Scientist: The surface this nanobody covers is a patch of strands and loops on a DUF3874 domain-containing protein from Parabacteroides.

The target sequence is: MPVEEQLFFQYFRLPETGEQGELLPAAEILRRIEQRNKIKSGIRNMALFGRLLLKNNVTKKHTKTGNYYHVIEI

The starting nanobody is: QVQLVESGGGLVQAGGSLRLSCAASGFTDDVWRMEWYRQAPGKEREGLALIYTEGHGTRYADSVKGRFTISRDNAKNTVYLQMNSLKPEDTAVYYCNVWEVDGDVNINGYWGQGTQVTVSA

The two are predicted to dock like this:
């Protein structure tokens, strides 16, 4: 499992039925991970991080202001 | 103005099947996620299944996996719950729950009135 996936699931999970969650851009998700992990991830490619989220069944909502991902912060 | 109309409930013998429908109308924004719940007398409301309009977006509660299937018709803004191999413990009021996302990326949820499903032994 890539380190980015491990970091994501350490701080976030997928919403279940009835859970409103948050819609966040990939950059904000990464920002929160780095803030809590206290170690910069080195991730600079948001398109690649976004594709990693999709690979892990994180649902994307396309909007006029870009792509948002449906998550719950643990 | 938002309206959710559930239908398809009724009385059925154990082992039987029912198909529930929930038609959503009156939304001015993107209908984005649709869900089914149930609540039996004296029990907490239980989430059963969800479906998103984008991506691979179905999930099921363990209690109904393999027996229930959620689907949707995007053109009709309608979500369905196909219920097979019904058991008396499936007796409950079944609710749909529909979520929209507005232009500011706010999530708004709406509940239907429910439809009764009764499964006799």
């Amino acid at each position: 499992m890539p380190v980015e996936e491990q970091l994501f699931f350490q701080y976030f999970r997928l919403p279940e039925t009835g859970e409103q969650g948050e819609l966040l851009p990939a950059a904000e998700i990464l920002r929160r991970i780095e803030q809590r992990n206290k170690i910069k991830s080195g991730i600079r490619n948001m398109a690649l991080f976004g594709r990693l989220l999709l690979k892990n069944n994180v649902t994307k909502k396309h909007t006029k202001t870009g792509n948002y991902y449906h998550v719950i912060e643990i | 103005q938002v309206q959710l109309v559930e239908s398809g409930g009724g009385l059925v013998q154990a082992g039987g099947s029912l198909r529930l429908s929930c038609a959503a109308s009156g939304f001015t924004d993107d209908v984005w996620r649709m869900e089914w719940y149930r609540q039996a007398p004296g029990k907490e409301r239980e989430g059963l299944a969800l479906i998103y309009t984008e991506g691979h977006g179905t999930r099921y509660a363990d209690s109904v996996k393999g027996r229930f299937t959620i689907s949707r018709d995007n053109a009709k803004n309608t979500v369905y719950l196909q219920m097979n191999s019904l058991k008396p413990e499936d007796t409950a009021v079944y609710y749909c729950n529909v979520w929209e996302v507005d232009g500011d990326v706010n999530i708004n949820g709406y509940w239907g009135q429910g439809t009764q499903v009764t499964v006799s032994a």

Colleague: Every structure and binding outcome here comes from computation, with nothing measured in an experiment. Numbering runs sequentially along each chain, without an antibody scheme. Each candidate is compared with the reference, the best design so far. Initially that is the starting nanobody, which has no reliable modelled position on the target.

Scientist: Then Glu54, in the binder's CDR2, has no known partner. Does mutating glutamate 54 to tryptophan favour or disfavour binding?

Colleague: It disfavours predicted binding. The placement stays uncertain, so no contact explains the loss.

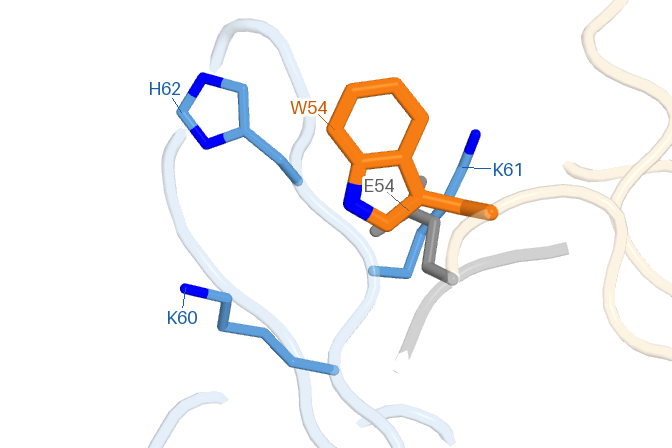
Glutamate 54 to tryptophan near target Lys60, Lys61 and His62, with the old side chain gray, the new one orange and target residues blue. Here and below, any dashes link polar atoms that lie close in one sampled model; the text counts only contacts that most of the models share.

Scientist: Asn106 in CDR3 also has no established contacts. With asparagine 106 to arginine as the only difference, would binding stay the same?

Colleague: Yes, it is predicted to stay about level. The arginine finds no consistent partner on the target, and we keep the reference.

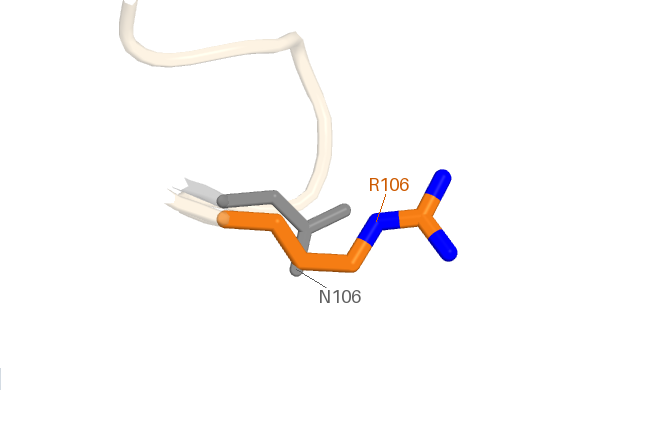
Asparagine 106 to arginine, with no target residue close enough to draw.

Scientist: Back at the unplaced Glu54, is glutamate 54 to leucine an improvement?

Colleague: No, a predicted step backward, again without a dependable pose. Both hydrophobic replacements remove a negative charge, which may matter.

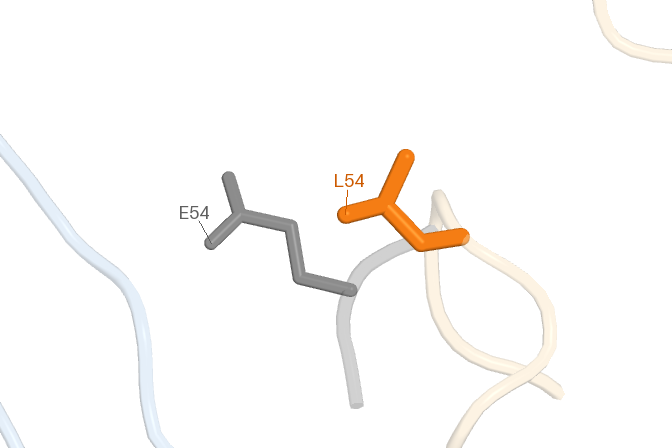
Glutamate 54 to leucine, with the old binder laid onto the new pose and no target residue close enough to draw.

Scientist: Framework Leu48 has no assignable contact either. Would leucine 48 to aspartate hurt the binder's grip?

Colleague: No, modelled binding holds roughly steady. The aspartate only grazes target Thr17, probably too lightly to count, and it isn't kept.

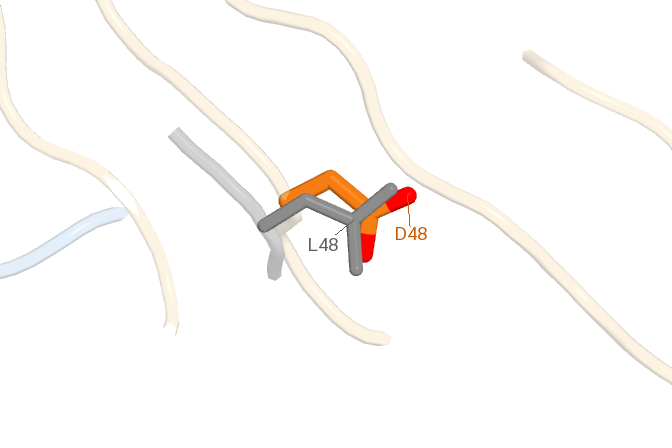
Leucine 48 to aspartate, with no target residue near enough to show.

Scientist: What does valine 105 to isoleucine do for binding? That is in CDR3, with no partner established.

Colleague: It neither helps nor harms appreciably in the prediction. An extra carbon leaves the pose unresolved, and the reference stands.

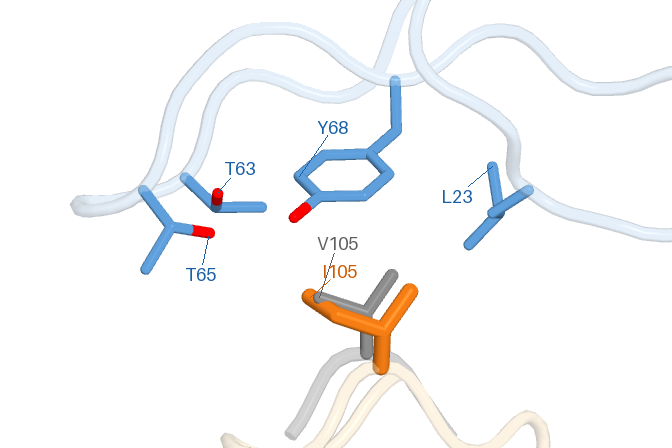
Valine 105 to isoleucine beside target Leu23, Thr63, Thr65 and Tyr68.

Scientist: If that same valine 105 went to alanine instead, would binding be unchanged?

Colleague: No, it is predicted to increase, and this candidate becomes the reference. Ala105 packs against target Tyr68, and the binder now has a defined pose. Valine and isoleucine both branch close to the backbone, so a lone methyl group plausibly lets the loop settle where they cannot.

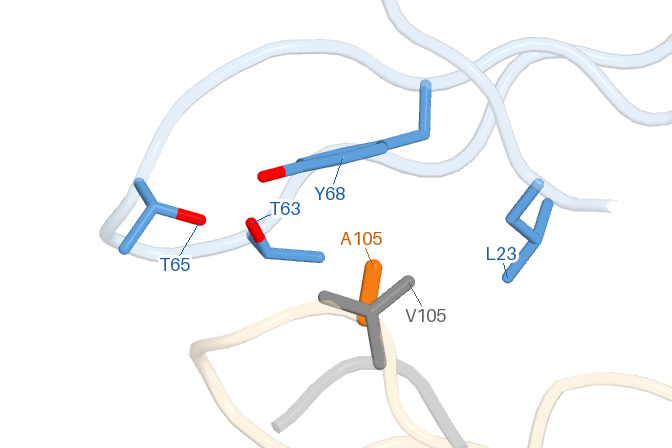
Valine 105 to alanine beside target Leu23, Thr63, Thr65 and Tyr68.

Scientist: In this reference, binder Glu54 lies against target Lys61 and forms a salt bridge with it. Does glutamate 54 to aspartate improve on that?

Colleague: No, it is a computed setback, and the pose becomes uncertain. Aspartate keeps the charge but is one carbon shorter, so reach may matter.

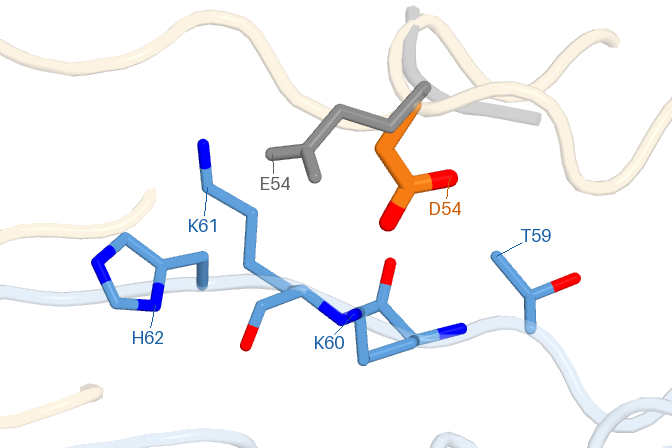
Glutamate 54 to aspartate, laid onto the earlier design's pose, near target Thr59, Lys60, Lys61 and His62.

Scientist: The backbone of framework Gly47 hydrogen-bonds to target Thr17. Would glycine 47 to asparagine weaken the hold?

Colleague: Yes, predicted binding falls sharply, and no trustworthy pose remains. Glycine has no side chain, which probably allows the target's loop to approach the backbone. Asparagine may obstruct it.

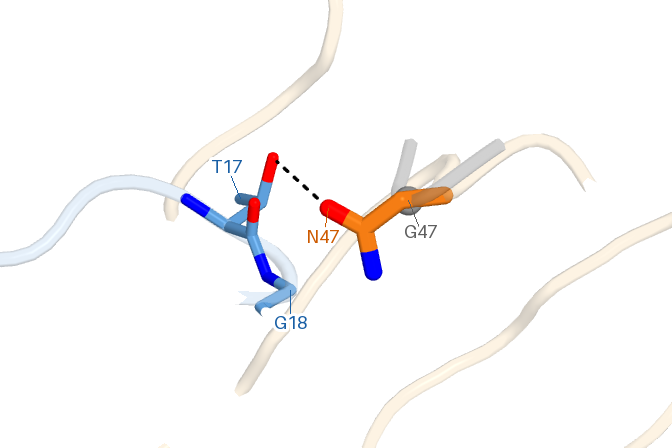
Glycine 47 to asparagine next to target Thr17 and Gly18.

Scientist: Take Glu54 again, paired with target Lys61. Does glutamate 54 to glutamine work for or against binding?

Colleague: Against it, in the prediction, and the placement loses its certainty. Glutamine has the length but no charge. Taken with the other replacements, that suggests the position needs both.

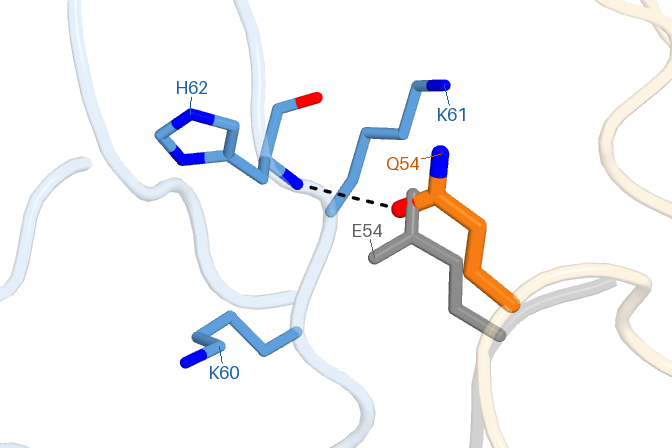
Glutamate 54 to glutamine near target Lys60, Lys61 and His62.

Scientist: Gly103 in CDR3 uses its backbone to hydrogen-bond with target Thr63 and Thr65, including Thr65's own backbone. With only glycine 103 to glutamine, would binding stay put?

Colleague: No, it is expected to decrease, and the binder can't be placed reliably. Those bonds may depend on a close approach or a backbone bend that glycine permits more easily.

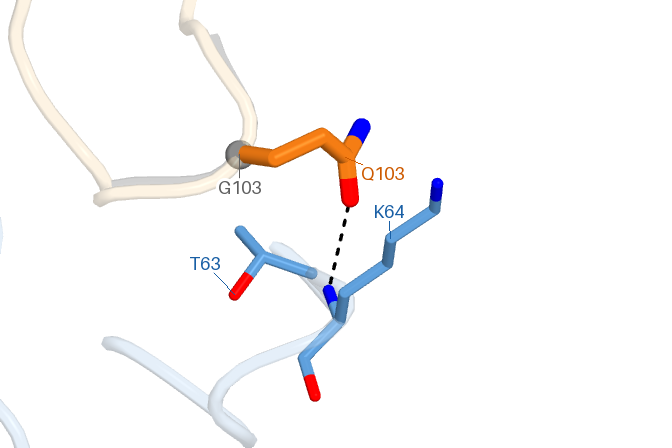
Glycine 103 to glutamine near target Thr63 and Lys64.

Scientist: Leu50 in CDR2 rests against target Thr17. Is leucine 50 to asparagine an advance?

Colleague: No, the prediction is worse, with no settled pose. A smaller, polar side chain probably gives up the packing that leucine supplies.

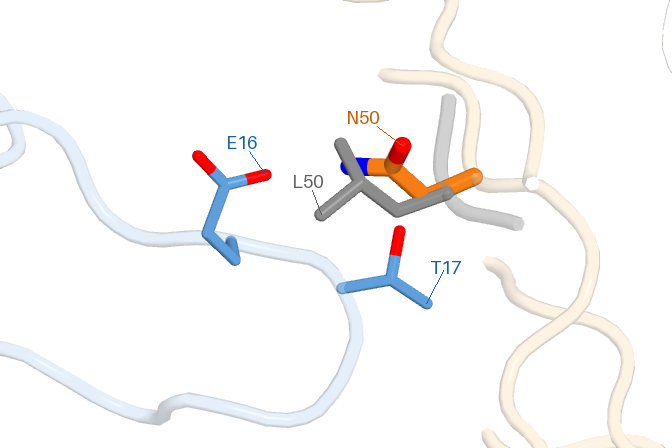
Leucine 50 to asparagine beside target Glu16 and Thr17.

Scientist: Would leucine 50 to tyrosine, at that same Thr17 contact, hurt the grip?

Colleague: No, it improves predicted binding and joins Ala105 in the reference. Tyr50 lies along target Pro15, Glu16 and Thr17 and hydrogen-bonds to the Pro15 backbone. A broad ring with a hydroxyl seems well suited to this loop, covering it while satisfying an exposed polar group.

Other contacts shift too. Binder Glu35 gains packing on Thr17 and a hydrogen bond to the Gly18 backbone, and binder Arg59 gains a salt bridge with Glu16. In exchange, binder Arg33 loses hydrogen bonds to target His70 and the Gln20 backbone, and Glu54 stops packing on Lys61.

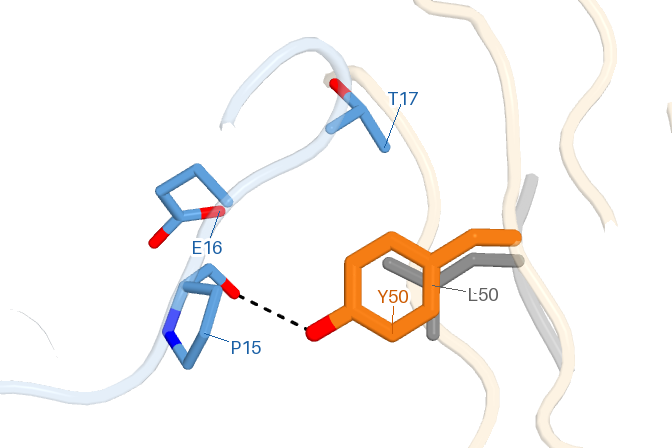
Leucine 50 to tyrosine beside target Pro15, Glu16 and Thr17.

Scientist: Binder Glu54 still has its salt bridge to Lys61. In this setting, does glutamate 54 to aspartate favour binding?

Colleague: It strongly disfavours modelled binding. Asp54 only brushes target Lys60 and Lys61, and the salt bridge is gone, which fits the idea that it is too short. Binder Arg33 also loses its packing on His70, and Glu35 lets go of Thr17 and Gly18. New contacts from binder His56 to target Thr59 and Lys60, and from binder Trp99 to Glu19, evidently don't compensate.

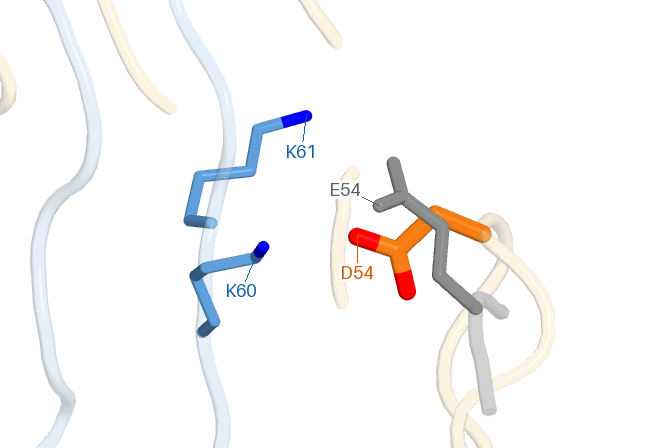
Glutamate 54 to aspartate near target Lys60 and Lys61.

Scientist: Framework Ala49 just skims target Thr17. Would alanine 49 to threonine alone leave binding as it is?

Colleague: No, computed binding drops. Threonine makes the same faint contact, while binder Glu35 no longer packs on Thr17. The added bulk may disturb its neighbours, though the contacts say little more.

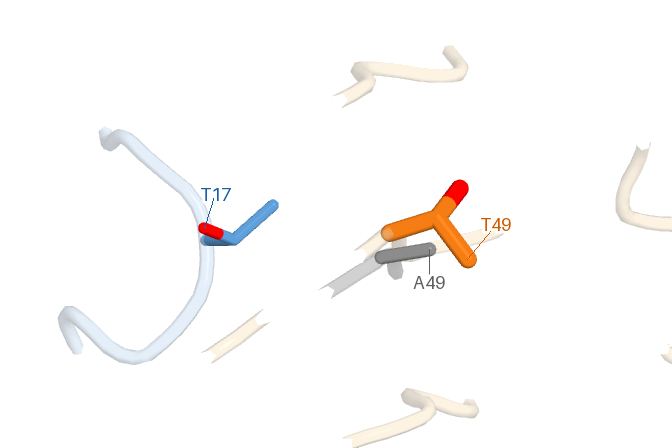
Alanine 49 to threonine near target Thr17.

Scientist: Trp99 in CDR3 packs against target Gln20 and His70. Is tryptophan 99 to glutamate an improvement?

Colleague: Yes, a large predicted improvement, and it is carried into the reference. Glu99 itself hardly meets Gln20, but binder Ile107 now packs there. Perhaps the bulky ring keeps the rest of CDR3 from seating well. The contacts don't fully explain so large a gain, or show whether the negative charge contributes.

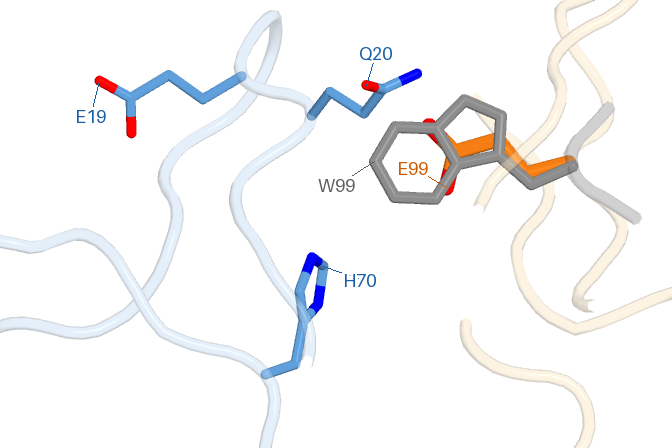
Tryptophan 99 to glutamate near target Glu19, Gln20 and His70.

Scientist: Binder Tyr50 covers target Pro15 through Thr17 and bonds to the Pro15 backbone. Would tyrosine 50 to valine loosen the grip?

Colleague: Yes, predicted binding is far weaker. Valine keeps just a glancing contact with Thr17, presumably lacking both the reach and the hydroxyl. Binder Val101 loses its packing on Leu23, and Ile107 comes off Gln20. Binder Arg59 and Gly103 gain hydrogen bonds to the backbones of Pro15 and Thr65 respectively, but that doesn't rescue the candidate.

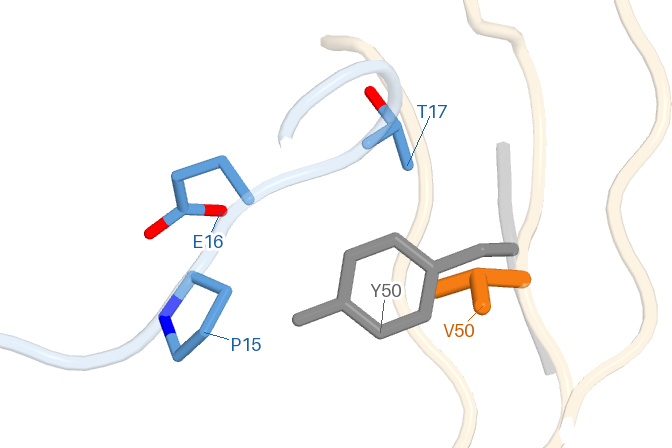
Tyrosine 50 to valine beside target Pro15, Glu16 and Thr17.

Scientist: Which design comes out best overall?

Colleague: The one combining valine 105 to alanine, leucine 50 to tyrosine and tryptophan 99 to glutamate. It is predicted to bind far better than the start, with a confidently modelled interface.

Its sequence is: QVQLVESGGGLVQAGGSLRLSCAASGFTDDVWRMEWYRQAPGKEREGLAYIYTEGHGTRYADSVKGRFTISRDNAKNTVYLQMNSLKPEDTAVYYCNVEEVDGDANINGYWGQGTQVTVSA

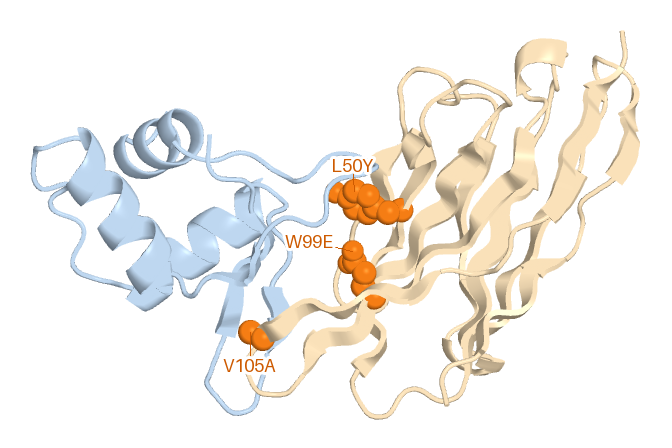
The whole final complex, with the target pale blue, the binder pale orange and the side chains that differ from the start as orange spheres.

Scientist: So what does this target want from a binder?

Colleague: Along the target loop from Pro15 to Gln20, the predictions favour close packing and backbone hydrogen bonds. Binder position 50 does best with tyrosine's ring and hydroxyl, and position 47 with glycine. Around them, binder Glu35 and Tyr37 meet Gly18, Arg33 bonds to the Glu19 backbone, and Arg59 pairs with Glu16.

On the strands, target Lys61 takes salt bridges from binder Asp30 and Glu54, with position 54 favouring a long, negative side chain. Binder Trp32 and Tyr52 lay aromatic rings on target Thr59 and His70, while Val101, Ala105 and Ile107 gather on Leu23. Position 105, which also meets Tyr68, does best small. Of these supporting contacts, those never mutated are suggested by the modelled structure alone.

The predictions argue against shortening or neutralising Glu54, replacing Gly47 or Gly103, enlarging Ala49, or putting a small side chain at 50. They also favour avoiding tryptophan at 99, even though it packs against the target.